Engineer: The target is a phosphoesterase from Lachnospiraceae, possibly one domain of it. These are the two chains.

Target: MKYYISDLHLFHENAIAFDPRPFASLQEMHDTIGKEHYSLVLSHYPIFSWRNMGRGRILLYGHTHESEEDRFYQKCLSEMRANDCRHVYETEELRAYNVGCMRDYMNYTPRTLEEILNSRSKV
Starting binder: GPVVVMNDEMARGAARAAELLREIKDAPEGDRPAYKKEIFANLAVATGLPPDAELSPDEREGFLEKIASAQRKNGSNIDFTQ

The two are predicted to dock like this:
């Protein structure tokens, strides 16, 4: 099972000791929920474009916490969906999730992809 | 911070540490050393650090203070200096 979380600064300090991986890198990942396959991009920052976003690849990001910047970014994604600006295939959805540890649904706990995808249904 | 991917064991350690960090805020002063020891053990699992047998009590306390400082920067208010 894979679990996702961002903005744990304590892990950043410790990761220097045994994981020198640069923060600027985008990481591509695959995951499953039951028999459903998912393709992901993991990013330190929210980004407006990523490979295969129009084919339903999901962005998981951090950095913006629960800020006005994050709210504006999500509004921009909503506008892109409403105006079909990214040529999203009919069966796919433009999706990006903030997985910052301090967000209410995260509550400092690593979450599975299923939990992250269900976070909006509690609105 | 980067998005971190964890396996089941790492995630369990991180989740347990988070629970203990919430509980230590209201713990009696006499119980705090036991909380700090268990928090460190679970963070070591979550981050792949060596077991606590390789750290002195002073090194362990310094590590926990760095965690508390980082948590305060992110809007958490946890103090391990007691």
């Amino acid at each position: 099972m894979k679990y996702y979380i961002s903005d744990l600064h304590l892990f950043h300090e410790n990761a220097i000791a045994f994981d020198p991986r640069p923060f600027a890198s985008l990481q591509e990942m695959h995951d499953t929920i039951g028999k459903e396959h998912y393709s992901l991009v993991l990013s330190h920052y929210p980004i407006f474009s990523w490979r295969n976003m129009g084919r339903g690849r999901i962005l998981l990001y951090g950095h913006t916490h629960e800020s006005e910047e994050d709210r504006f970014y999500q509004k921009c994604l909503s506008e892109m969906r409403a105006n079909d600006c990214r040529h999203v295939y009919e069966t796919e959805e433009l999706r990006a999730y903030n997985v910052g540890c301090m967000r209410d649904y995260m509550n400092y706990t690593p979450r599975t992809l299923e939990e992250i995808l269900n976070s909006r249904s509690k609105v | 911070g980067p998005v971190v991917v964890m396996n089941d064991e790492m995630a369990r350690g991180a989740a347990r540490a988070a629970e203990l960090l919430r509980e230590i805020k209201d713990a009696p002063e006499g119980d705090r050393p036991a909380y700090k020891k268990e928090i460190f053990a679970n963070l070591a699992v979550a981050t792949g650090l060596p077991p606590d047998a390789e750290l002195s009590p002073d090194e362990r306390e310094g590590f926990l203070e760095k965690i508390a400082s980082a948590q305060r920067k992110n809007g958490s208010n946890i103090d391990f200096t007691q």

Analyst: Every structure and every change in binding discussed here is computed, not measured, and may be mistaken.

Engineer: The first mutant has two changes in the binder: R to I at position 22, in helix 1, and T to S at position 47, in helix 2. How does it compare with the starting design?

Analyst: It is a better predicted binder, and it becomes the baseline. R22 only grazes target N107, and I22 has no steady contact at all. At position 47, S keeps the packing on target F11 that T has. The gains lie elsewhere: binder F63 now packs on target L10, and binder A70 and K73 pack on target Y108. Those added contacts probably help, but the two changes come together, so neither can claim the credit.

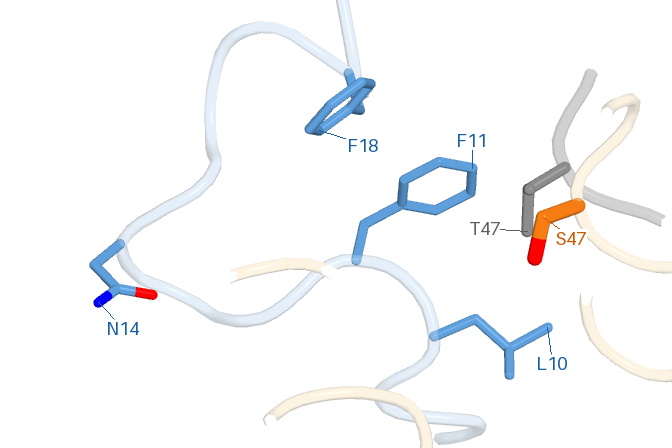
Close-up of T to S at position 47, with the old side chain in gray, the new one in orange and target residues L10, F11, N14 and F18 in blue. Here and below, any dashes link polar atoms that lie close in one sampled model; the text counts only contacts that most of the models share.

Engineer: The next mutant changes M to L at position 6, at the end of strand 1, N to Y at position 7, in the loop that follows, and G to I at position 62, in helix 3. Where does it rank?

Analyst: It ranks far worse, so the baseline stays. In the baseline, M6 pairs backbone to backbone with target Y3 and packs its side chain on target P110. N7 lies lightly against target M1 and Y3, and G62 against target H9 and L10. The mutant's placement on the target can't be predicted with confidence, so its new contacts can't be read. Both Y and I are much larger than the residues they replace, and crowding is a possible cause.

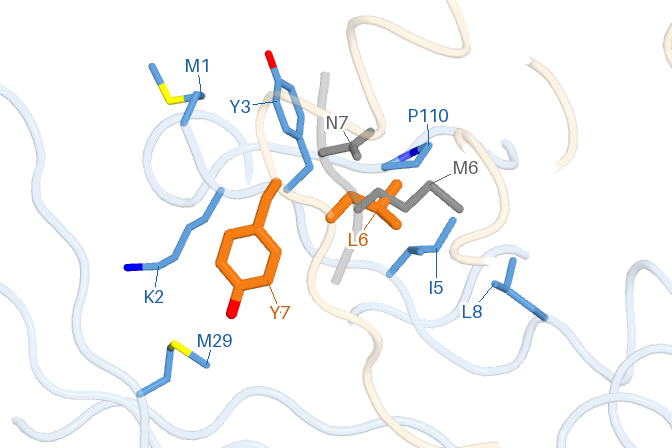
Close-up of M to L at position 6 and N to Y at position 7, with target residues M1, K2, Y3, I5, L8, M29 and P110.

Engineer: What about M to E at position 6, combined with A to V at position 11, in helix 1?

Analyst: Predicted binding is much weaker, and the baseline is unchanged. Again the model settles on no reliable placement. The baseline has M6 on target Y3 and P110, and A11 packing on the same two residues. E would bring a negative charge to a spot where M offers a nonpolar side chain, which plausibly hurts. V is also bulkier than A, so the blame can't be divided.

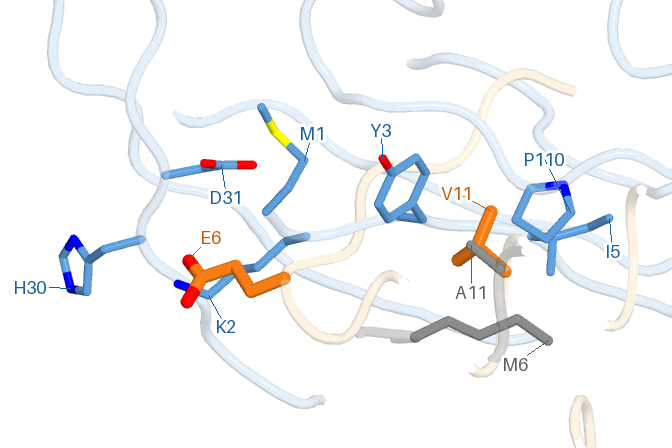
Close-up of M to E at position 6 and A to V at position 11, laid onto the earlier design's pose, with target residues M1, K2, Y3, I5, H30, D31 and P110.

Engineer: Now P to A at position 2, in the first loop, with A to L at position 14, in helix 1.

Analyst: This one ranks worse than the baseline, which is kept. A2 still brushes target I5, S6 and H44 but no longer reaches D7, and L14 still packs on target P110 as A14 does. Two neighbors suffer: binder G1 loses its backbone hydrogen bond to target D7, and binder A70 comes away from target Y108. Those losses may explain the result, though not which change causes them.

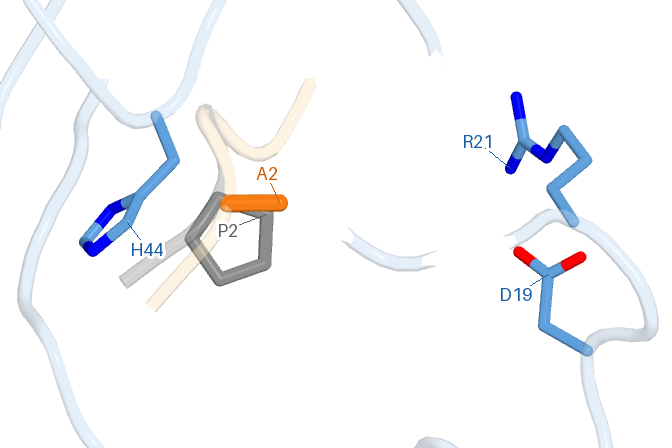
Close-up of P to A at position 2, with target residues D19, R21 and H44.

Engineer: Two acidic residues go next: D to S at position 8, at the start of helix 1, and D to L at position 58, in helix 3. Does the mutant hold up?

Analyst: Its predicted affinity is lower, and the baseline remains. Both positions are at the edge of the interface. Position 8 lightly touches target M1 and Y3 and position 58 lightly touches target N14, before and after the changes alike. The contacts don't explain the drop.

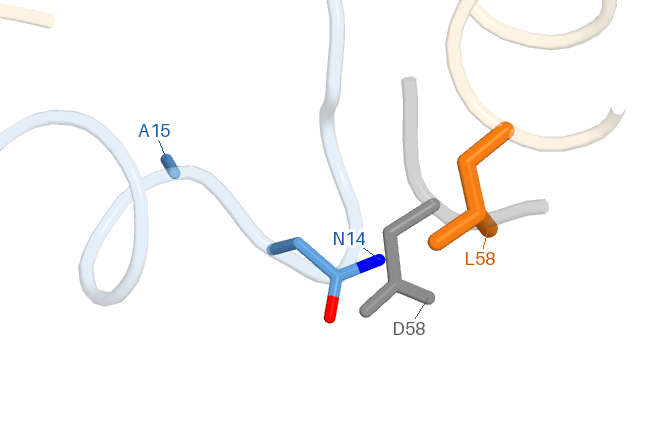
Close-up of D to L at position 58, with target residues N14 and A15.

Engineer: Both changes in the next mutant keep the charge: E to D at position 59 and K to R at position 73, both in helix 3.

Analyst: It is a poorer predicted binder, so nothing carries forward. Position 59 has no steady target contact with either residue. K73 forms a salt bridge with target D104 and packs on target Y108; R73 keeps only the packing. Binder S69 also loses its backbone hydrogen bond to Y108, and binder A70 its packing there. The lost salt bridge likely matters, and it suggests that a positive charge alone is not enough at position 73.

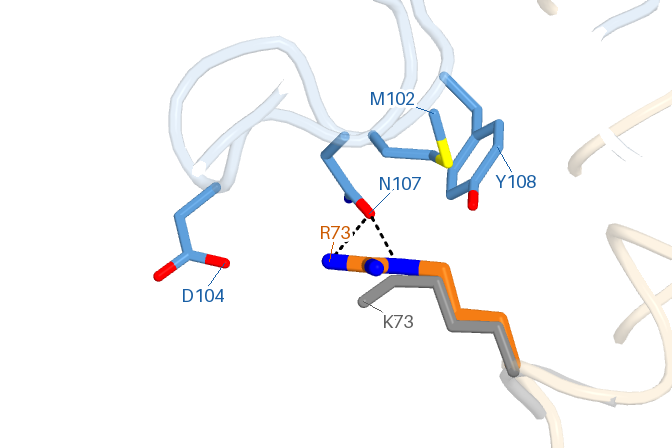
Close-up of K to R at position 73, with the old binder laid onto the new pose, and target residues M102, D104, N107 and Y108.

Engineer: Staying in helix 3, how does D to E at position 58 with A to G at position 70 do?

Analyst: Predicted binding is weaker, and the baseline holds. D58's light touch on target N14 disappears with E. A70 packs on target Y108, while G70 has no steady contact. G lacks A's methyl group, which probably accounts for the lost packing, although the mutant's lower rank belongs to both changes together.

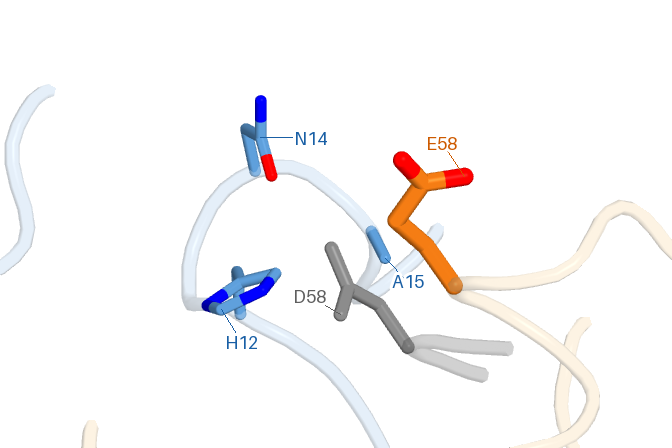
Close-up of D to E at position 58, with target residues H12, N14 and A15.

Engineer: Try A to S at position 15, in helix 1, with E to Y at position 59.

Analyst: The mutant ranks far below the baseline, which stays in place. The whole binder shifts on the target. S15 still brushes target T109 but not P110, and Y59 is as free of steady contact as E59. Some contacts appear: binder P2 on target F23, E65 on target L8, and a hydrogen bond from the K66 side chain to the backbone of Y108. Others vanish: A11 from P110, F63 from L10 and K66 from L8. The trade seems unfavorable, perhaps because nonpolar packing is lost.

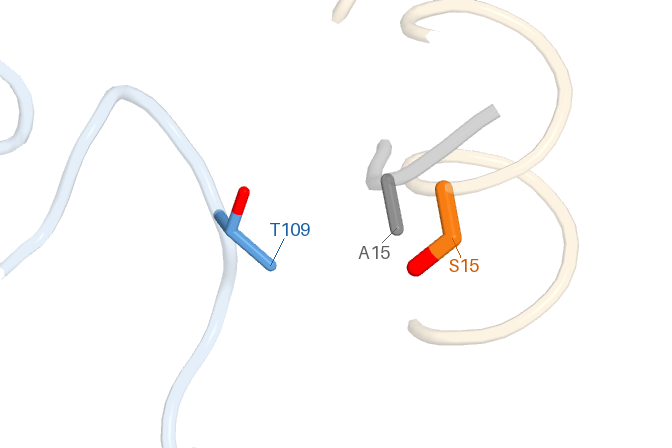
Close-up of A to S at position 15, with target residue T109.

Engineer: The next mutant carries three changes: P to M at position 2, D to E at position 58 and E to K at position 59.

Analyst: It ranks worse, and the baseline is retained. M2 reaches more of the target than P2, adding light touches to R21, F23 and S25 while losing D7. E58 gives up the touch on N14, and K59 contacts nothing steadily. Binder G1 again loses its backbone hydrogen bond to D7, and K66 no longer packs on L10. The extra light touches apparently don't make up for those losses.

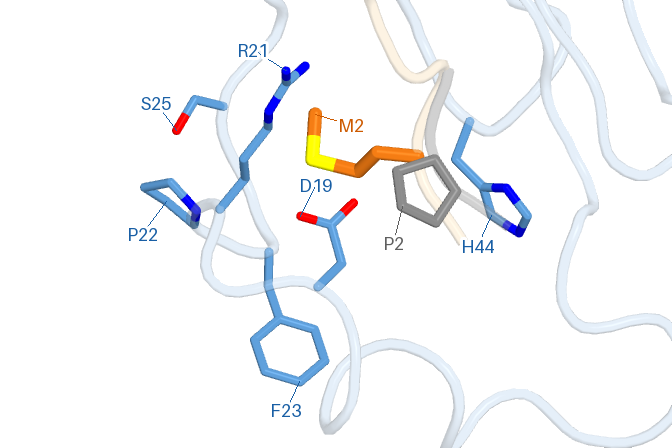
Close-up of P to M at position 2, with target residues D19, R21, P22, F23, S25 and H44.

Engineer: Consider E to Y at position 59 once more, this time with S to M at position 69, also in helix 3.

Analyst: Predicted affinity is far lower, so the baseline stands. S69 hydrogen-bonds to target Y108 through its backbone and through its side chain. The mutant has no dependable predicted placement. M's side chain can't replace the hydrogen bond from S, a likely handicap, but Y59 is present too.

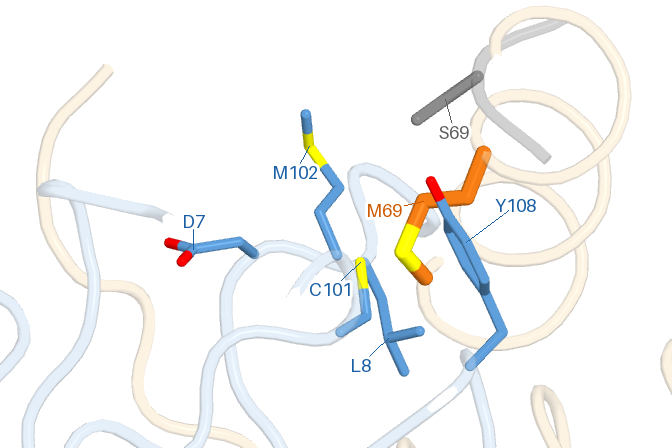
Close-up of S to M at position 69, laid onto the earlier design's pose, with target residues D7, L8, C101, M102 and Y108.

Engineer: Two arginines next: I to R at position 22, in helix 1, which restores the starting residue, and L to R at position 49, in a loop.

Analyst: This mutant ranks higher and becomes the new baseline. R22 regains its faint touch on target N107, and position 49 has no steady contact as L or as R. Binder D58 now packs on target H12. These contacts give only a thin explanation. Since the earlier swap from R to I at position 22 is also part of a better-ranked mutant, position 22 shows no clear preference.

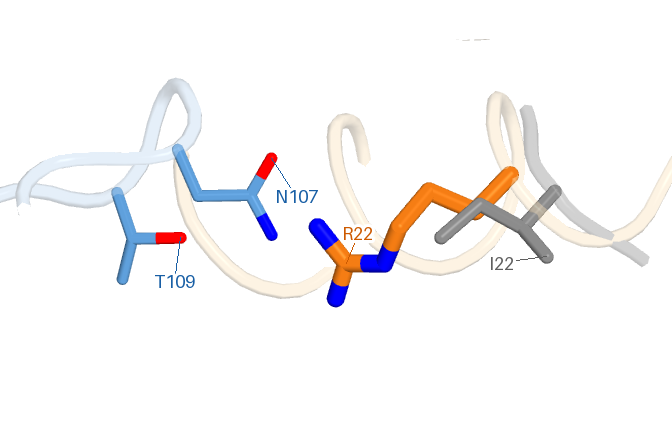
Close-up of I to R at position 22, with target residues N107 and T109.

Engineer: On that baseline, what happens with V to L at position 5 and M to K at position 6, both in strand 1, plus D to I at position 8?

Analyst: It is a far poorer predicted binder, and the baseline doesn't move. V5 packs on target K2 and Y4, M6 pairs with Y3 and packs on P110, and D8 grazes M1 and Y3. With all three changed, no trustworthy placement emerges. K puts a charge where M is nonpolar, which may contribute, but the mutant can't separate the three.

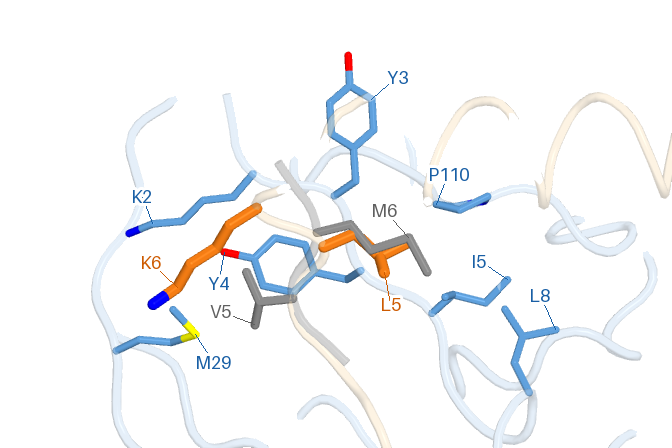
Close-up of V to L at position 5 and M to K at position 6, with target residues K2, Y3, Y4, I5, L8, M29 and P110.

Engineer: Another triple: G to S at position 1, in the first loop, with F to M at position 63 and K to F at position 66, both in helix 3.

Analyst: Predicted binding is far stronger, and this mutant is the new baseline. The backbone hydrogen bond at position 1 moves from target D7 to H44. M63 still packs on target L10, as F63 does. F66 packs on the same three target residues as K66: L8, L10 and Y108. Binder S69 also gains packing on Y108. An uncharged aromatic ring plausibly suits that greasy, partly aromatic patch better than K does, though the gain belongs to the trio.

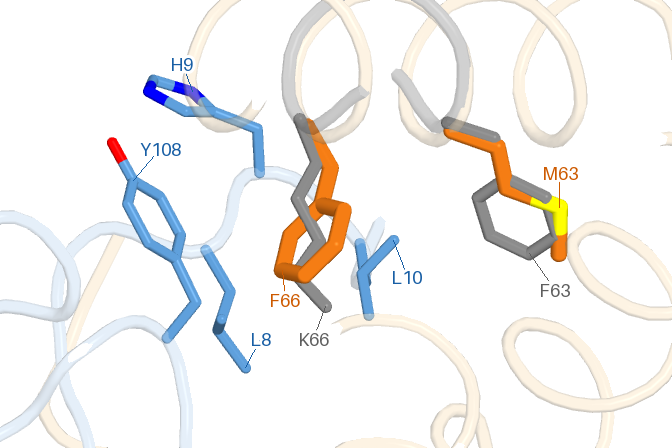
Close-up of K to F at position 66 and F to M at position 63, with target residues L8, H9, L10 and Y108.

Engineer: Then A to L at position 18, in helix 1, L to F at position 43, in helix 2, and K to E at position 73.

Analyst: The mutant ranks much worse than the baseline, which is kept. L18 still packs on target Y108, and F43 still packs on target L10. K73's side chain hydrogen-bonds to the backbone of M102 and forms a salt bridge with D104; E73 loses both and keeps only its packing on Y108. Binder A11 leaves P110, and S69 loses a hydrogen bond to Y108. Placing negative E near negative D104 is probably harmful.

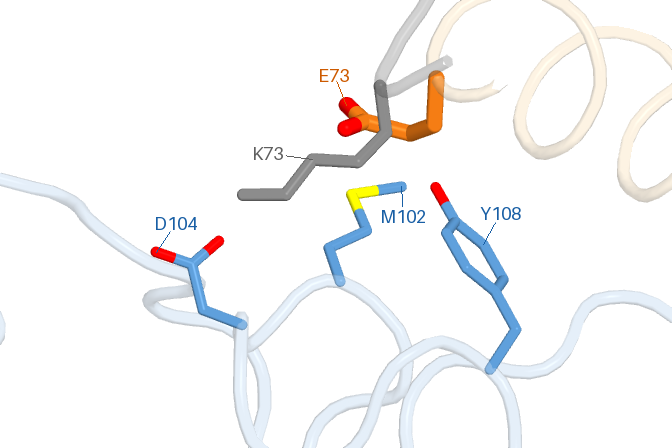
Close-up of K to E at position 73, with target residues M102, D104 and Y108.

Engineer: Next, N to S at position 7, in the loop after strand 1, with A to R at position 14.

Analyst: Predicted affinity falls sharply, and the baseline is unchanged. N7 only skims target M1 and Y3, while A14 packs on target P110. The mutant yields no credible placement. R is far larger than A, so bulk at position 14 may be a problem; the mutant with L there also ranks worse, though each has a second change.

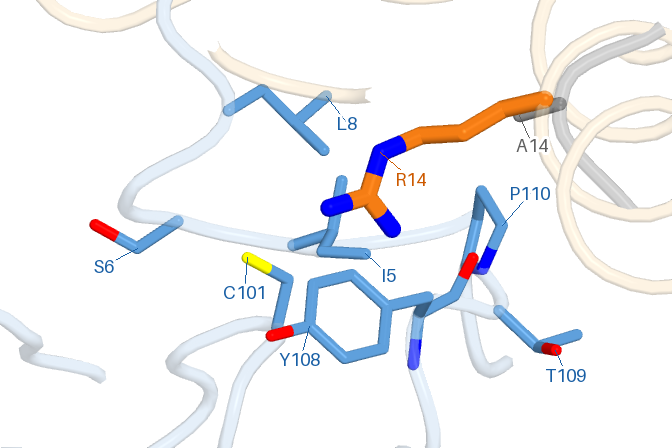
Close-up of A to R at position 14, laid onto the earlier design's pose, with target residues I5, S6, L8, C101, Y108, T109 and P110.

Engineer: And V to I at position 4, in strand 1, with K to L at position 73?

Analyst: This is a poorer predicted binder, so the baseline survives. I4 keeps the backbone pairing with target I5 and adds packing on L8 and F11. L73 still packs on Y108 but loses the hydrogen bond to M102's backbone and the salt bridge with D104. Binder V3 also loses S6, and M63 loses L10. L has no charge to offer D104, which likely outweighs the new packing.

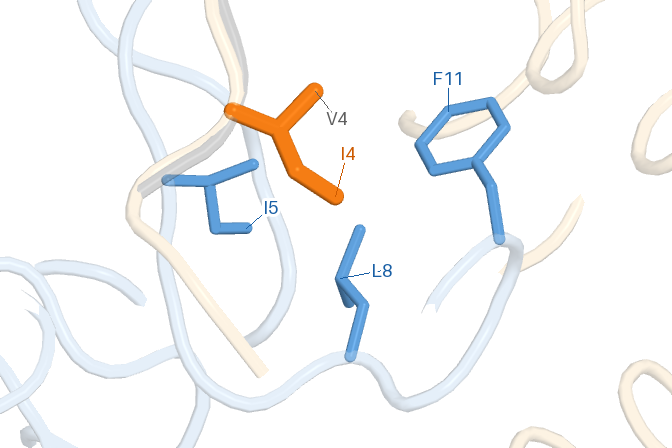
Close-up of V to I at position 4, with target residues I5, L8 and F11.

Engineer: Which design ranks best overall?

Analyst: The baseline with S1, M63 and F66, which also carries S47 and R49 from earlier mutants. Its predicted binding is far stronger than the starting design's, and its modelled interface is confident.

Best binder: SPVVVMNDEMARGAARAAELLREIKDAPEGDRPAYKKEIFANLAVASGRPPDAELSPDEREGMLEFIASAQRKNGSNIDFTQ

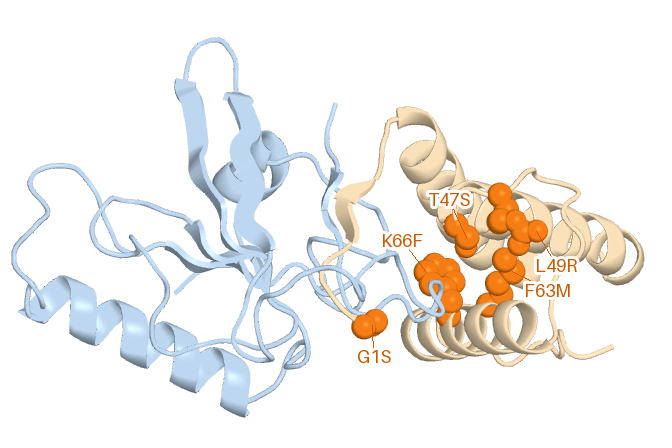
The whole final complex, with the target in pale blue, the binder in pale orange and the side chains that differ from the start as orange spheres.

Engineer: What does this target want from a binder?

Analyst: The predictions favor a binder strand that pairs with the target's own: V4 with I5 and M6 with Y3, while V3 and V5 supply nonpolar side chains. M6 deserves the most caution, since L, E and K there all appear in mutants that rank far worse, always with other changes.

Along helix 1, small residues suit the surface formed by Y3, Y108 and P110. Bulkier replacements at A11, A14 and A18 all sit in poorer-ranked mutants, though none is tested alone. In helices 2 and 3, L43 and M63 give nonpolar contact with L10, and F66 covers L8, L10 and Y108.

Near the end of helix 3, keep S69 for its hydrogen bonds to Y108, A70 for its packing there, and K73 for D104. R, E and L at position 73 all lose that salt bridge, and all rank worse in combination. Avoid disturbing P2 as well: both mutants changed there lose the neighboring hydrogen bond to D7 and rank worse, although the best design does without that bond. Changes at D58 and E59 also appear only in lower-ranked mutants, for reasons the contacts don't reveal.